Designing a minibinder for a Dorea Spo0A domain protein

The target is the sporulation initiation factor Spo0A C-terminal domain-containing protein from Dorea, possibly just one domain of it.

Target sequence: MNRNIMIQTLRRFKVTSGYKGYYYLLDAADIVSGFHTKEKPFATQNDIYIPIGEKHETSFYNVERGIRVVVDKCWKEDKELMMEILGYHAIKCPSNSEFLDAFTFFCENR

Starting binder sequence: SDEDEERFHDLGKRLARLGRHALARGRVSPEAAREIASSFQQIIRLGEAEEQARRHLEAVRRAIREARSPEEAGRRVHRVIHDFLRELA

Co-folded model of the target and the binder:
Amino acid sequence: MNRNIMIQTLRRFKVTSGYKGYYYLLDAADIVSGFHTKEKPFATQNDIYIPIGEKHETSFYNVERGIRVVVDKCWKEDKELMMEILGYHAIKCPSNSEFLDAFTFFCENR
Amino acid sequence: SDEDEERFHDLGKRLARLGRHALARGRVSPEAAREIASSFQQIIRLGEAEEQARRHLEAVRRAIREARSPEEAGRRVHRVIHDFLRELA
């Protein structure tokens, strides 16, 4: 998947490499992209957090928390862009898994 | 009610996901078609946007029936769902 689109979208939320979850999110989106083409749901802990934790030599909990902080930042920074990514009028901040699914699709179809 | 509003919101979220997947996968599986229809039917039962929901459910069924390829079905179903969710805005 093209990382430039992901990076530019995160910059619109004022999210850059200063966030621990920045690189976790980029890696996570690459994994989710593979599940979209397989027509298979992903199991967020086993398919996303654990492999990324192994790559970055950290716990899956730290991966999850790092991504959570980024998603919360995106929601607080620009709710309009978040709703454009999600494709509906969200009334609360999405879960990590919902954001990963929608963000990956949004970036792949730009 | 607050419970009905939460259900309506959750159904919109589910439809948005199903529409994304129809386009990304380039087809509408029988399971996806059932989930889409079920989601619209639940919206109709809630009484929220009933007329719009009935119209768009029929449009989804027509798109699946009339598409000349699985990819066309996926594109058309995504567009119908997208238009419905935007009308609710």
């Amino acid at each position: 998947m093209n990382r430039n689109i992901m990076i530019q979208t995160l910059r619109r939320f004022k999210v850059t490499s200063g966030y621990k979850g920045y690189y976790y999110l980029l890696d996570a989106a690459d994994i989710v992209s593979g599940f979209h083409t397989k027509e298979k749901p992903f199991a967020t802990q086993n398919d996303i957090y654990i492999p990324i934790g192994e790559k970055h030599e950290t716990s899956f909990y730290n991966v999850e928390r790092g991504i959570r902080v980024v998603v919360d930042k995106c929601w607080k920074e620009d709710k309009e862009l978040m709703m454009e990514i999600l494709g509906y009028h969200a009334i609360k901040c999405p879960s990590n898994s919902e954001f990963l699914d929608a963000f990956t699709f949004f970036c792949e179809n730009r | 009610s607050d419970e009905d509003e939460e259900r309506f919101h959750d159904l919109g979220k589910r439809l948005a996901r199903l529409g994304r997947h129809a386009l990304a996968r380039g087809r509408v599986s029988p399971e996806a078609a059932r989930e889409i229809a079920s989601s619209f039917q639940q919206i109709i039962r809630l009484g929220e946007a009933e007329e719009q929901a009935r119209r768009h459910l029929e449009a989804v069924r027509r798109a699946i029936r009339e598409a000349r390829s699985p990819e066309e079905a996926g594109r058309r179903v995504h567009r119908v769902i997208h238009d419905f969710l935007r009308e609710l805005a």

Every structure here, like every gain, loss or lack of change, is computed rather than measured.

Binder A16, on helix 1, rests against target Y88. What does the replacement A16R do?

Prediction: Computed binding goes down sharply, and no reliable pose emerges. Arginine may be too large for the space beside Y88. The starting sequence remains the parent, the best design so far, which changes only when another outranks it.

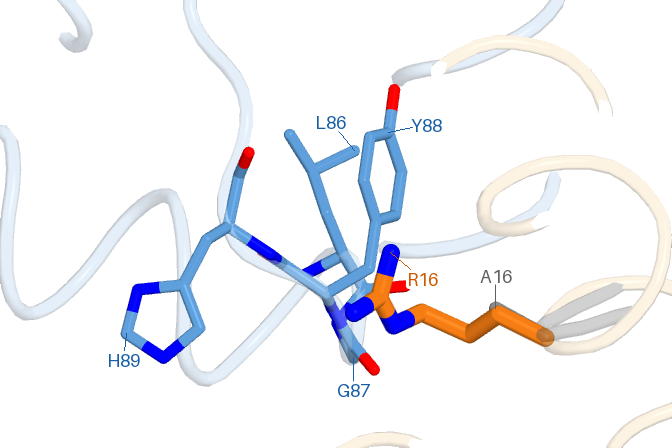
A16R laid onto the parent's pose near target L86, Y88 and H89, with the old side chain gray, the new one orange and target residues blue. The close-ups each come from a single predicted structure, whose polar contacts are dashed; the text follows the consensus of the predictions, so the two can differ.

Binder K13, on helix 1, touches target Y88 and forms a salt bridge with target E98. How does K13L fare?

Prediction: It ranks lower. Leucine keeps the Y88 contact but cannot pair with E98, the likely cost. Binder R17 and R20 pick up salt bridges to E98, and binder L85 gains contact with Y88 as A16 loses it, apparently without making up the difference.

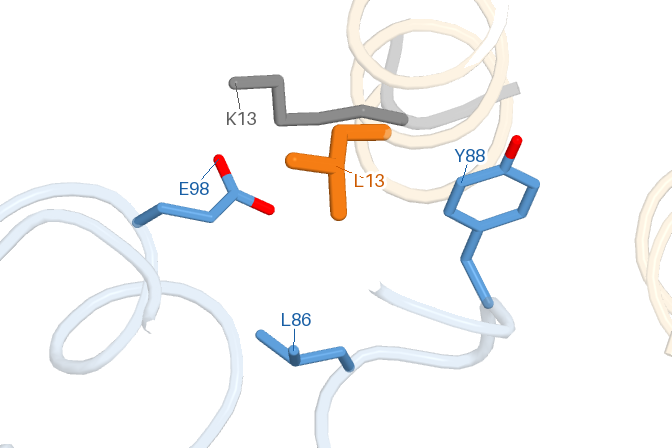
K13L with target L86, Y88 and E98.

Binder R27 reaches from a loop to form a salt bridge with target E39. What follows from R27E?

Prediction: A large predicted loss, with no dependable placement of the binder. Reversing the charge probably turns attraction into repulsion.

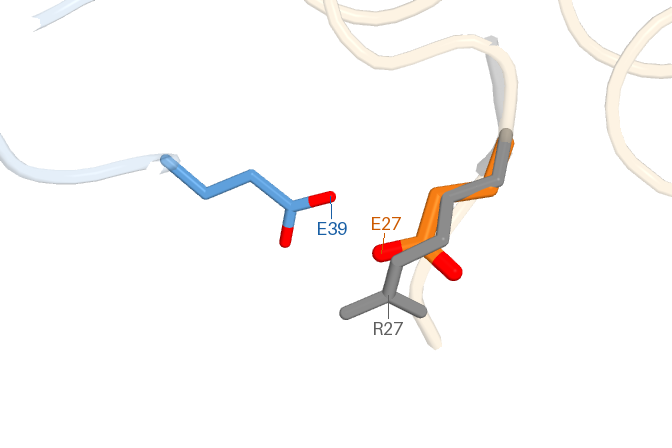
R27E laid onto the parent's pose beside target E39.

Binder R20, on helix 1, hydrogen-bonds to the target's L86 backbone, forms a salt bridge with its D101 and lies against its A102 and F105. What about R20M?

Prediction: The design is far less likely to bind, by the model, and its pose is uncertain. Methionine is long and flexible but can supply neither polar interaction, which likely explains the drop.

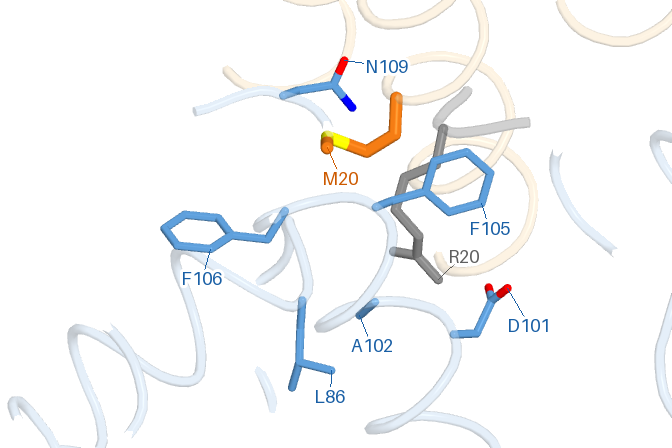
R20M with target L86, D101, A102 and F105.

Binder L85, on helix 4, only grazes target G87 and Y88. What does L85E do?

Prediction: It ranks far lower and finds no convincing pose. Such light contacts hardly explain this; a charge here might disturb the binder's own packing.

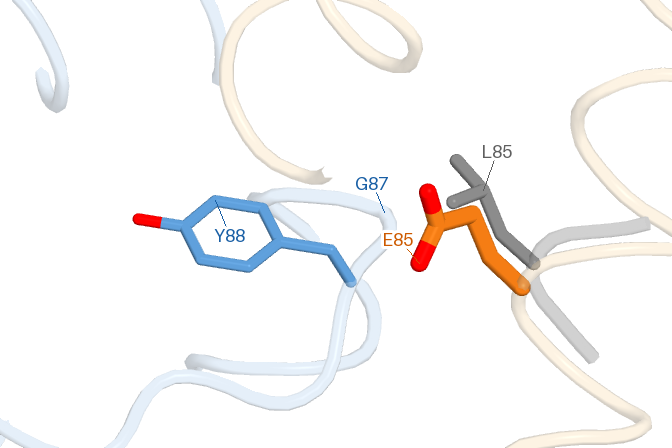
L85E near target G87 and Y88.

Binder H9, on helix 1, meets the target loop at Y88, A90 and I91, hydrogen-bonding to the I91 backbone. How does H9N compare?

Prediction: Computed binding goes up greatly, and this design becomes the parent. Asparagine still touches Y88 and I91 but bonds to the backbone of target H89 instead. Its small amide may suit this loop better than a ring does.

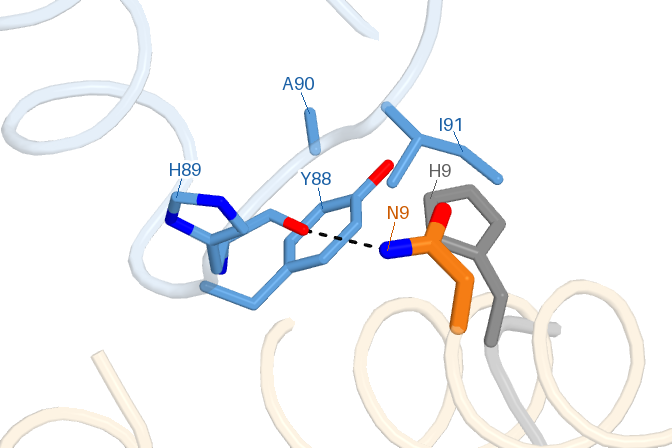
H9N with target Y88, H89, A90 and I91.

Binder K13 still contacts target Y88 and pairs with target E98. What happens with K13R?

Prediction: The replacement is predicted to diminish binding greatly. Arginine touches both residues but makes no salt bridge, suggesting that an equal charge need not reach the same spot.

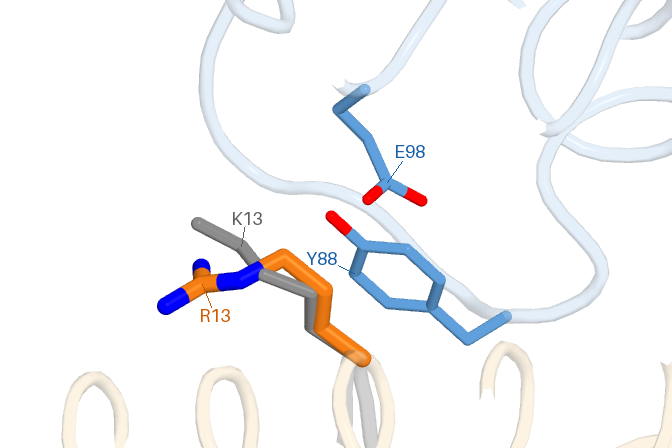
K13R with target Y88 and E98.

Binder N9 touches target Y88 and I91 and bonds to the H89 backbone. What is the effect of N9I?

Prediction: Computed binding falls steeply, leaving no trustworthy pose. Isoleucine has no side-chain group for hydrogen bonding, which this site appears to need.

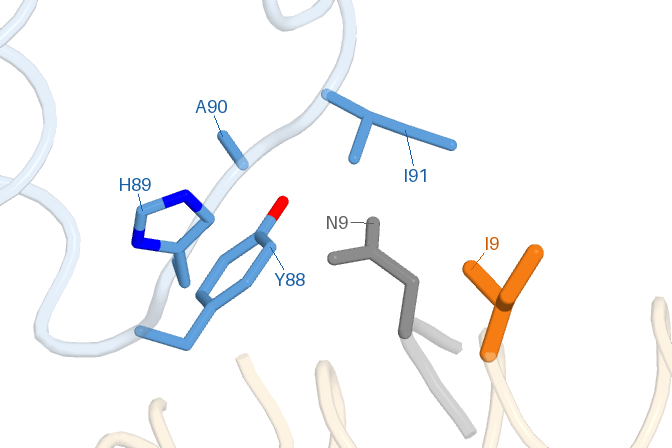
N9I beside the target loop from Y88 to I91.

Binder R20 engages target L86, D101, A102 and F105. How does an aromatic replacement, R20W, fare?

Prediction: It ranks far below the parent, with the complex unresolved. Tryptophan could in principle stack on F105, but its bulk and the missing charge probably outweigh that.

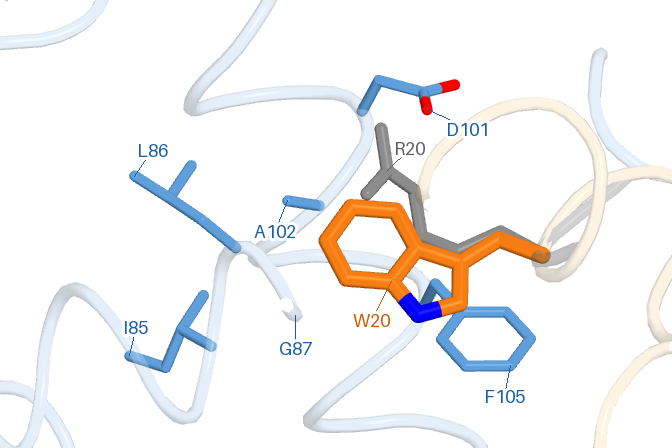
R20W laid onto the parent's pose near target L86, D101, A102 and F105.

The amide of binder N9 bonds to the target's H89 backbone. What if N9Q lengthens it by one carbon?

Prediction: Computed binding is essentially unchanged, so N9 stays. Glutamine bonds to the backbones of target H89 and I91 and touches A90 and I91, though no longer Y88. Either amide seems able to satisfy the loop.

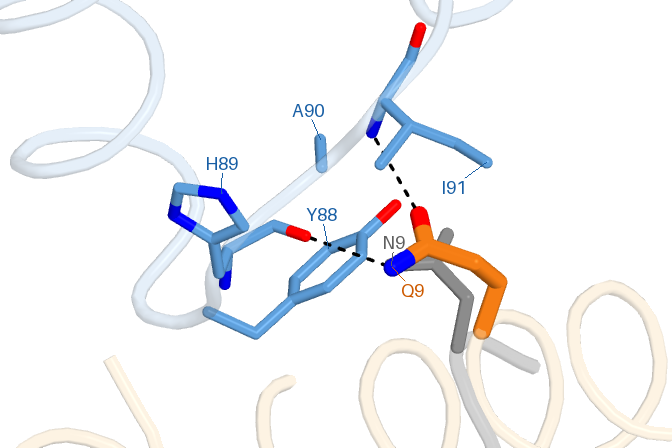
N9Q with target Y88, H89, A90 and I91.

Binder N9, against target Y88, H89 and I91, has roughly the shape of leucine. What does N9L do?

Prediction: A large predicted loss, without a settled pose. Alongside the other replacements here, this suggests that the amide's hydrogen bonding matters more than its outline.

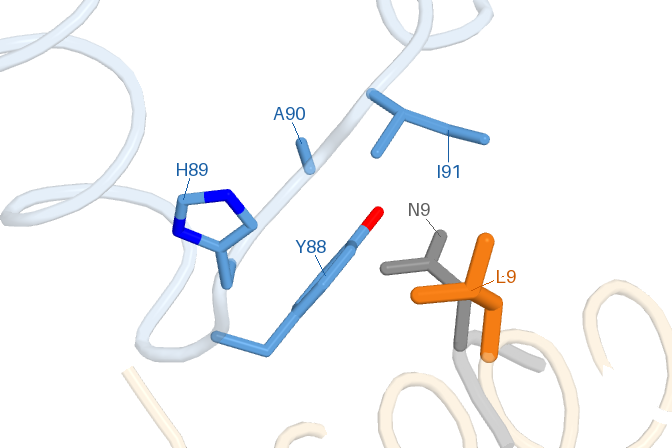
N9L beside the target loop from Y88 to I91.

Binder R25, at the end of helix 1, leans on target E39. How does R25D compare?

Prediction: By the model, the design is much less likely to bind, and it cannot be placed reliably. As with R27E, an acid near E39 is probably repelled.

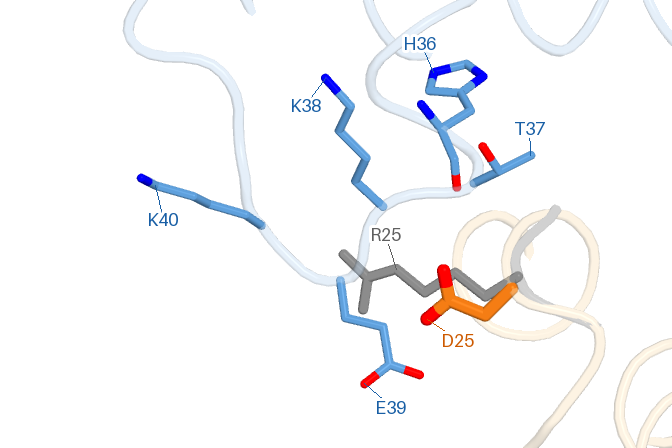
R25D laid onto the parent's pose near target H36 through K40.

Binder L23, on helix 1, touches target F105, while binder I44, on helix 2, has no consistent target contact. What do L23A and I44R do together?

Prediction: The pair is predicted to boost binding, and both enter the parent. Alanine still touches F105, and R44 has no lasting target partner. A smaller residue might let the helix sit closer, but neither replacement can be credited alone.

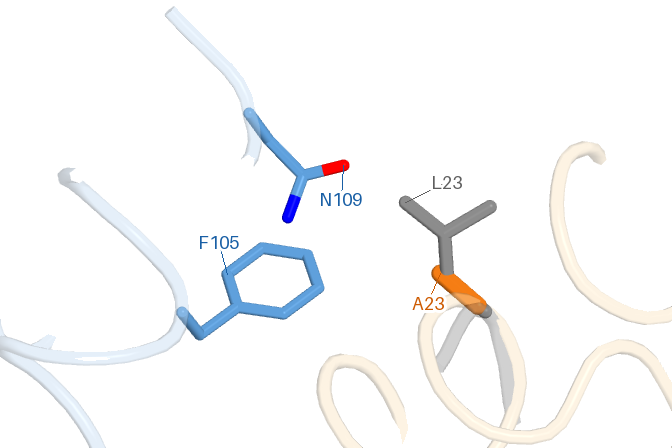
L23A with target F105 and N109.

Binder E5, on helix 1, brushes target I91, and binder R20 contacts target L86, D101, A102 and F105. What comes of E5W with R20Y?

Prediction: Computed binding goes far down, and no clear pose remains. Losing the arginine's polar contacts would fit the other results at position 20, though E5W may contribute.

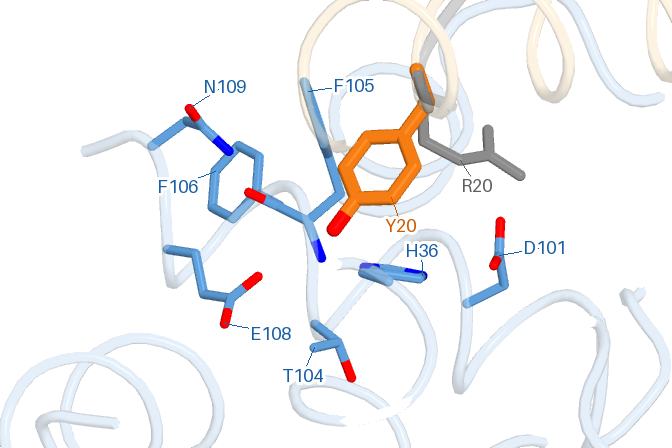
R20Y laid onto the parent's pose near target H36, D101 and F105.

Binder K13 touches target Y88 and pairs with target E98 in the current parent too. What does K13R do in this background?

Prediction: It ranks about level with the parent, and K13 is kept. Arginine again touches both residues without a salt bridge, so that missing bridge cannot alone account for the earlier drop. The contacts do not explain why the two outcomes differ.

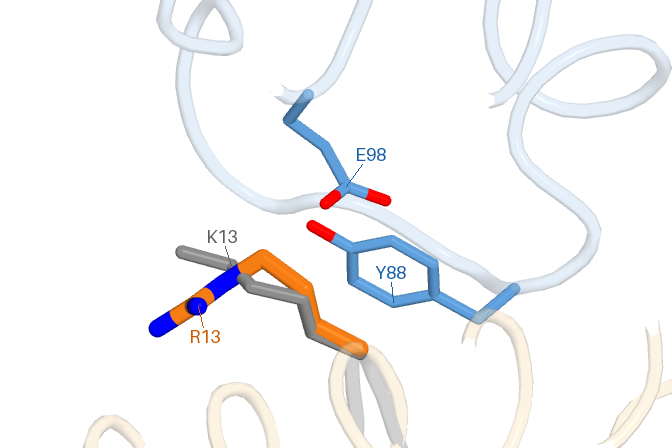
K13R beside target Y88 and E98.

Binder K13 meets target Y88 and E98, and binder A23 meets target F105. What happens when K13W and A23R are combined?

Prediction: The design ranks far lower and lacks a credible pose. Tryptophan removes the charge facing E98, and arginine may crowd F105; either or both could be responsible.

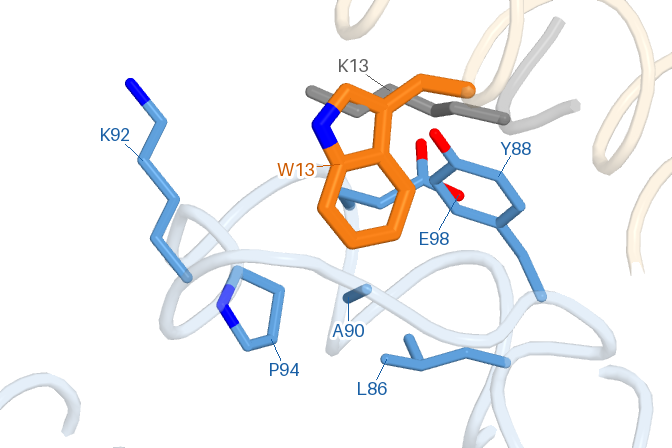
K13W with target L86, Y88, A90 and E98.

Binder G12, on helix 1, makes only glancing contact with target Y88. What does G12Q do?

Prediction: A predicted gain, and the replacement is carried forward. Glutamine settles against Y88, while binder A16 loses its contact there. The added packing may help, as may glutamine's greater tendency to form a helix.

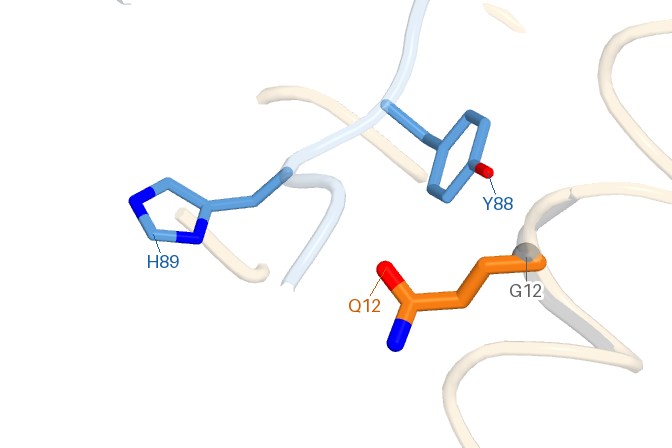
G12Q with target Y88 and H89.

The best design overall carries H9N, G12Q, L23A and I44R. It ranks far higher than the start, and its interface is predicted with confidence.

Final sequence: SDEDEERFNDLQKRLARLGRHAAARGRVSPEAAREIASSFQQIRRLGEAEEQARRHLEAVRRAIREARSPEEAGRRVHRVIHDFLRELA

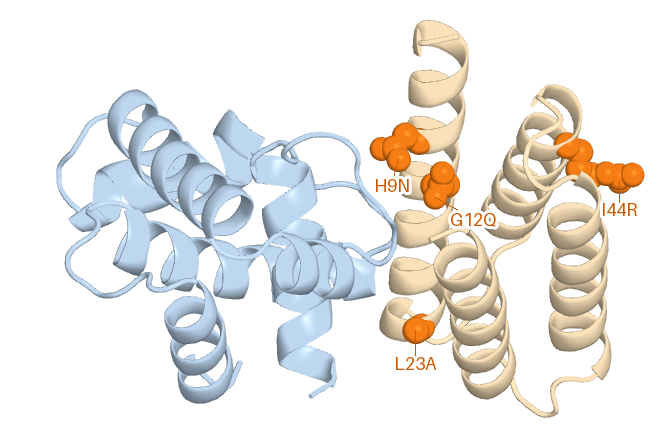
The final complex, with the target pale blue, the binder pale orange and side chains that differ from the start as orange spheres.

What does this target want from a binder? The predictions favor an interface carried mainly by helix 1. Binder position 9 does best with an amide, asparagine or glutamine, bonding to the target backbone at H89 and I91. Binder Q12 and K13 cover target Y88, joined by L85 from helix 4. A positive residue is preferred at 13, with lysine more dependable than arginine, although in the final complex the salt bridge to target E98 belongs to binder R20. That arginine also pairs with target D101, bonds to the L86 backbone and lies against A102 and F105. Binder R25 and R27 supply positive charge near target E39, and binder A23 suits target F105, at least in company with I44R.

The predictions argue against hydrophobic replacements at binder positions 9, 13 and 20, a bulky arginine at 16, and acidic side chains at 25, 27 and 85.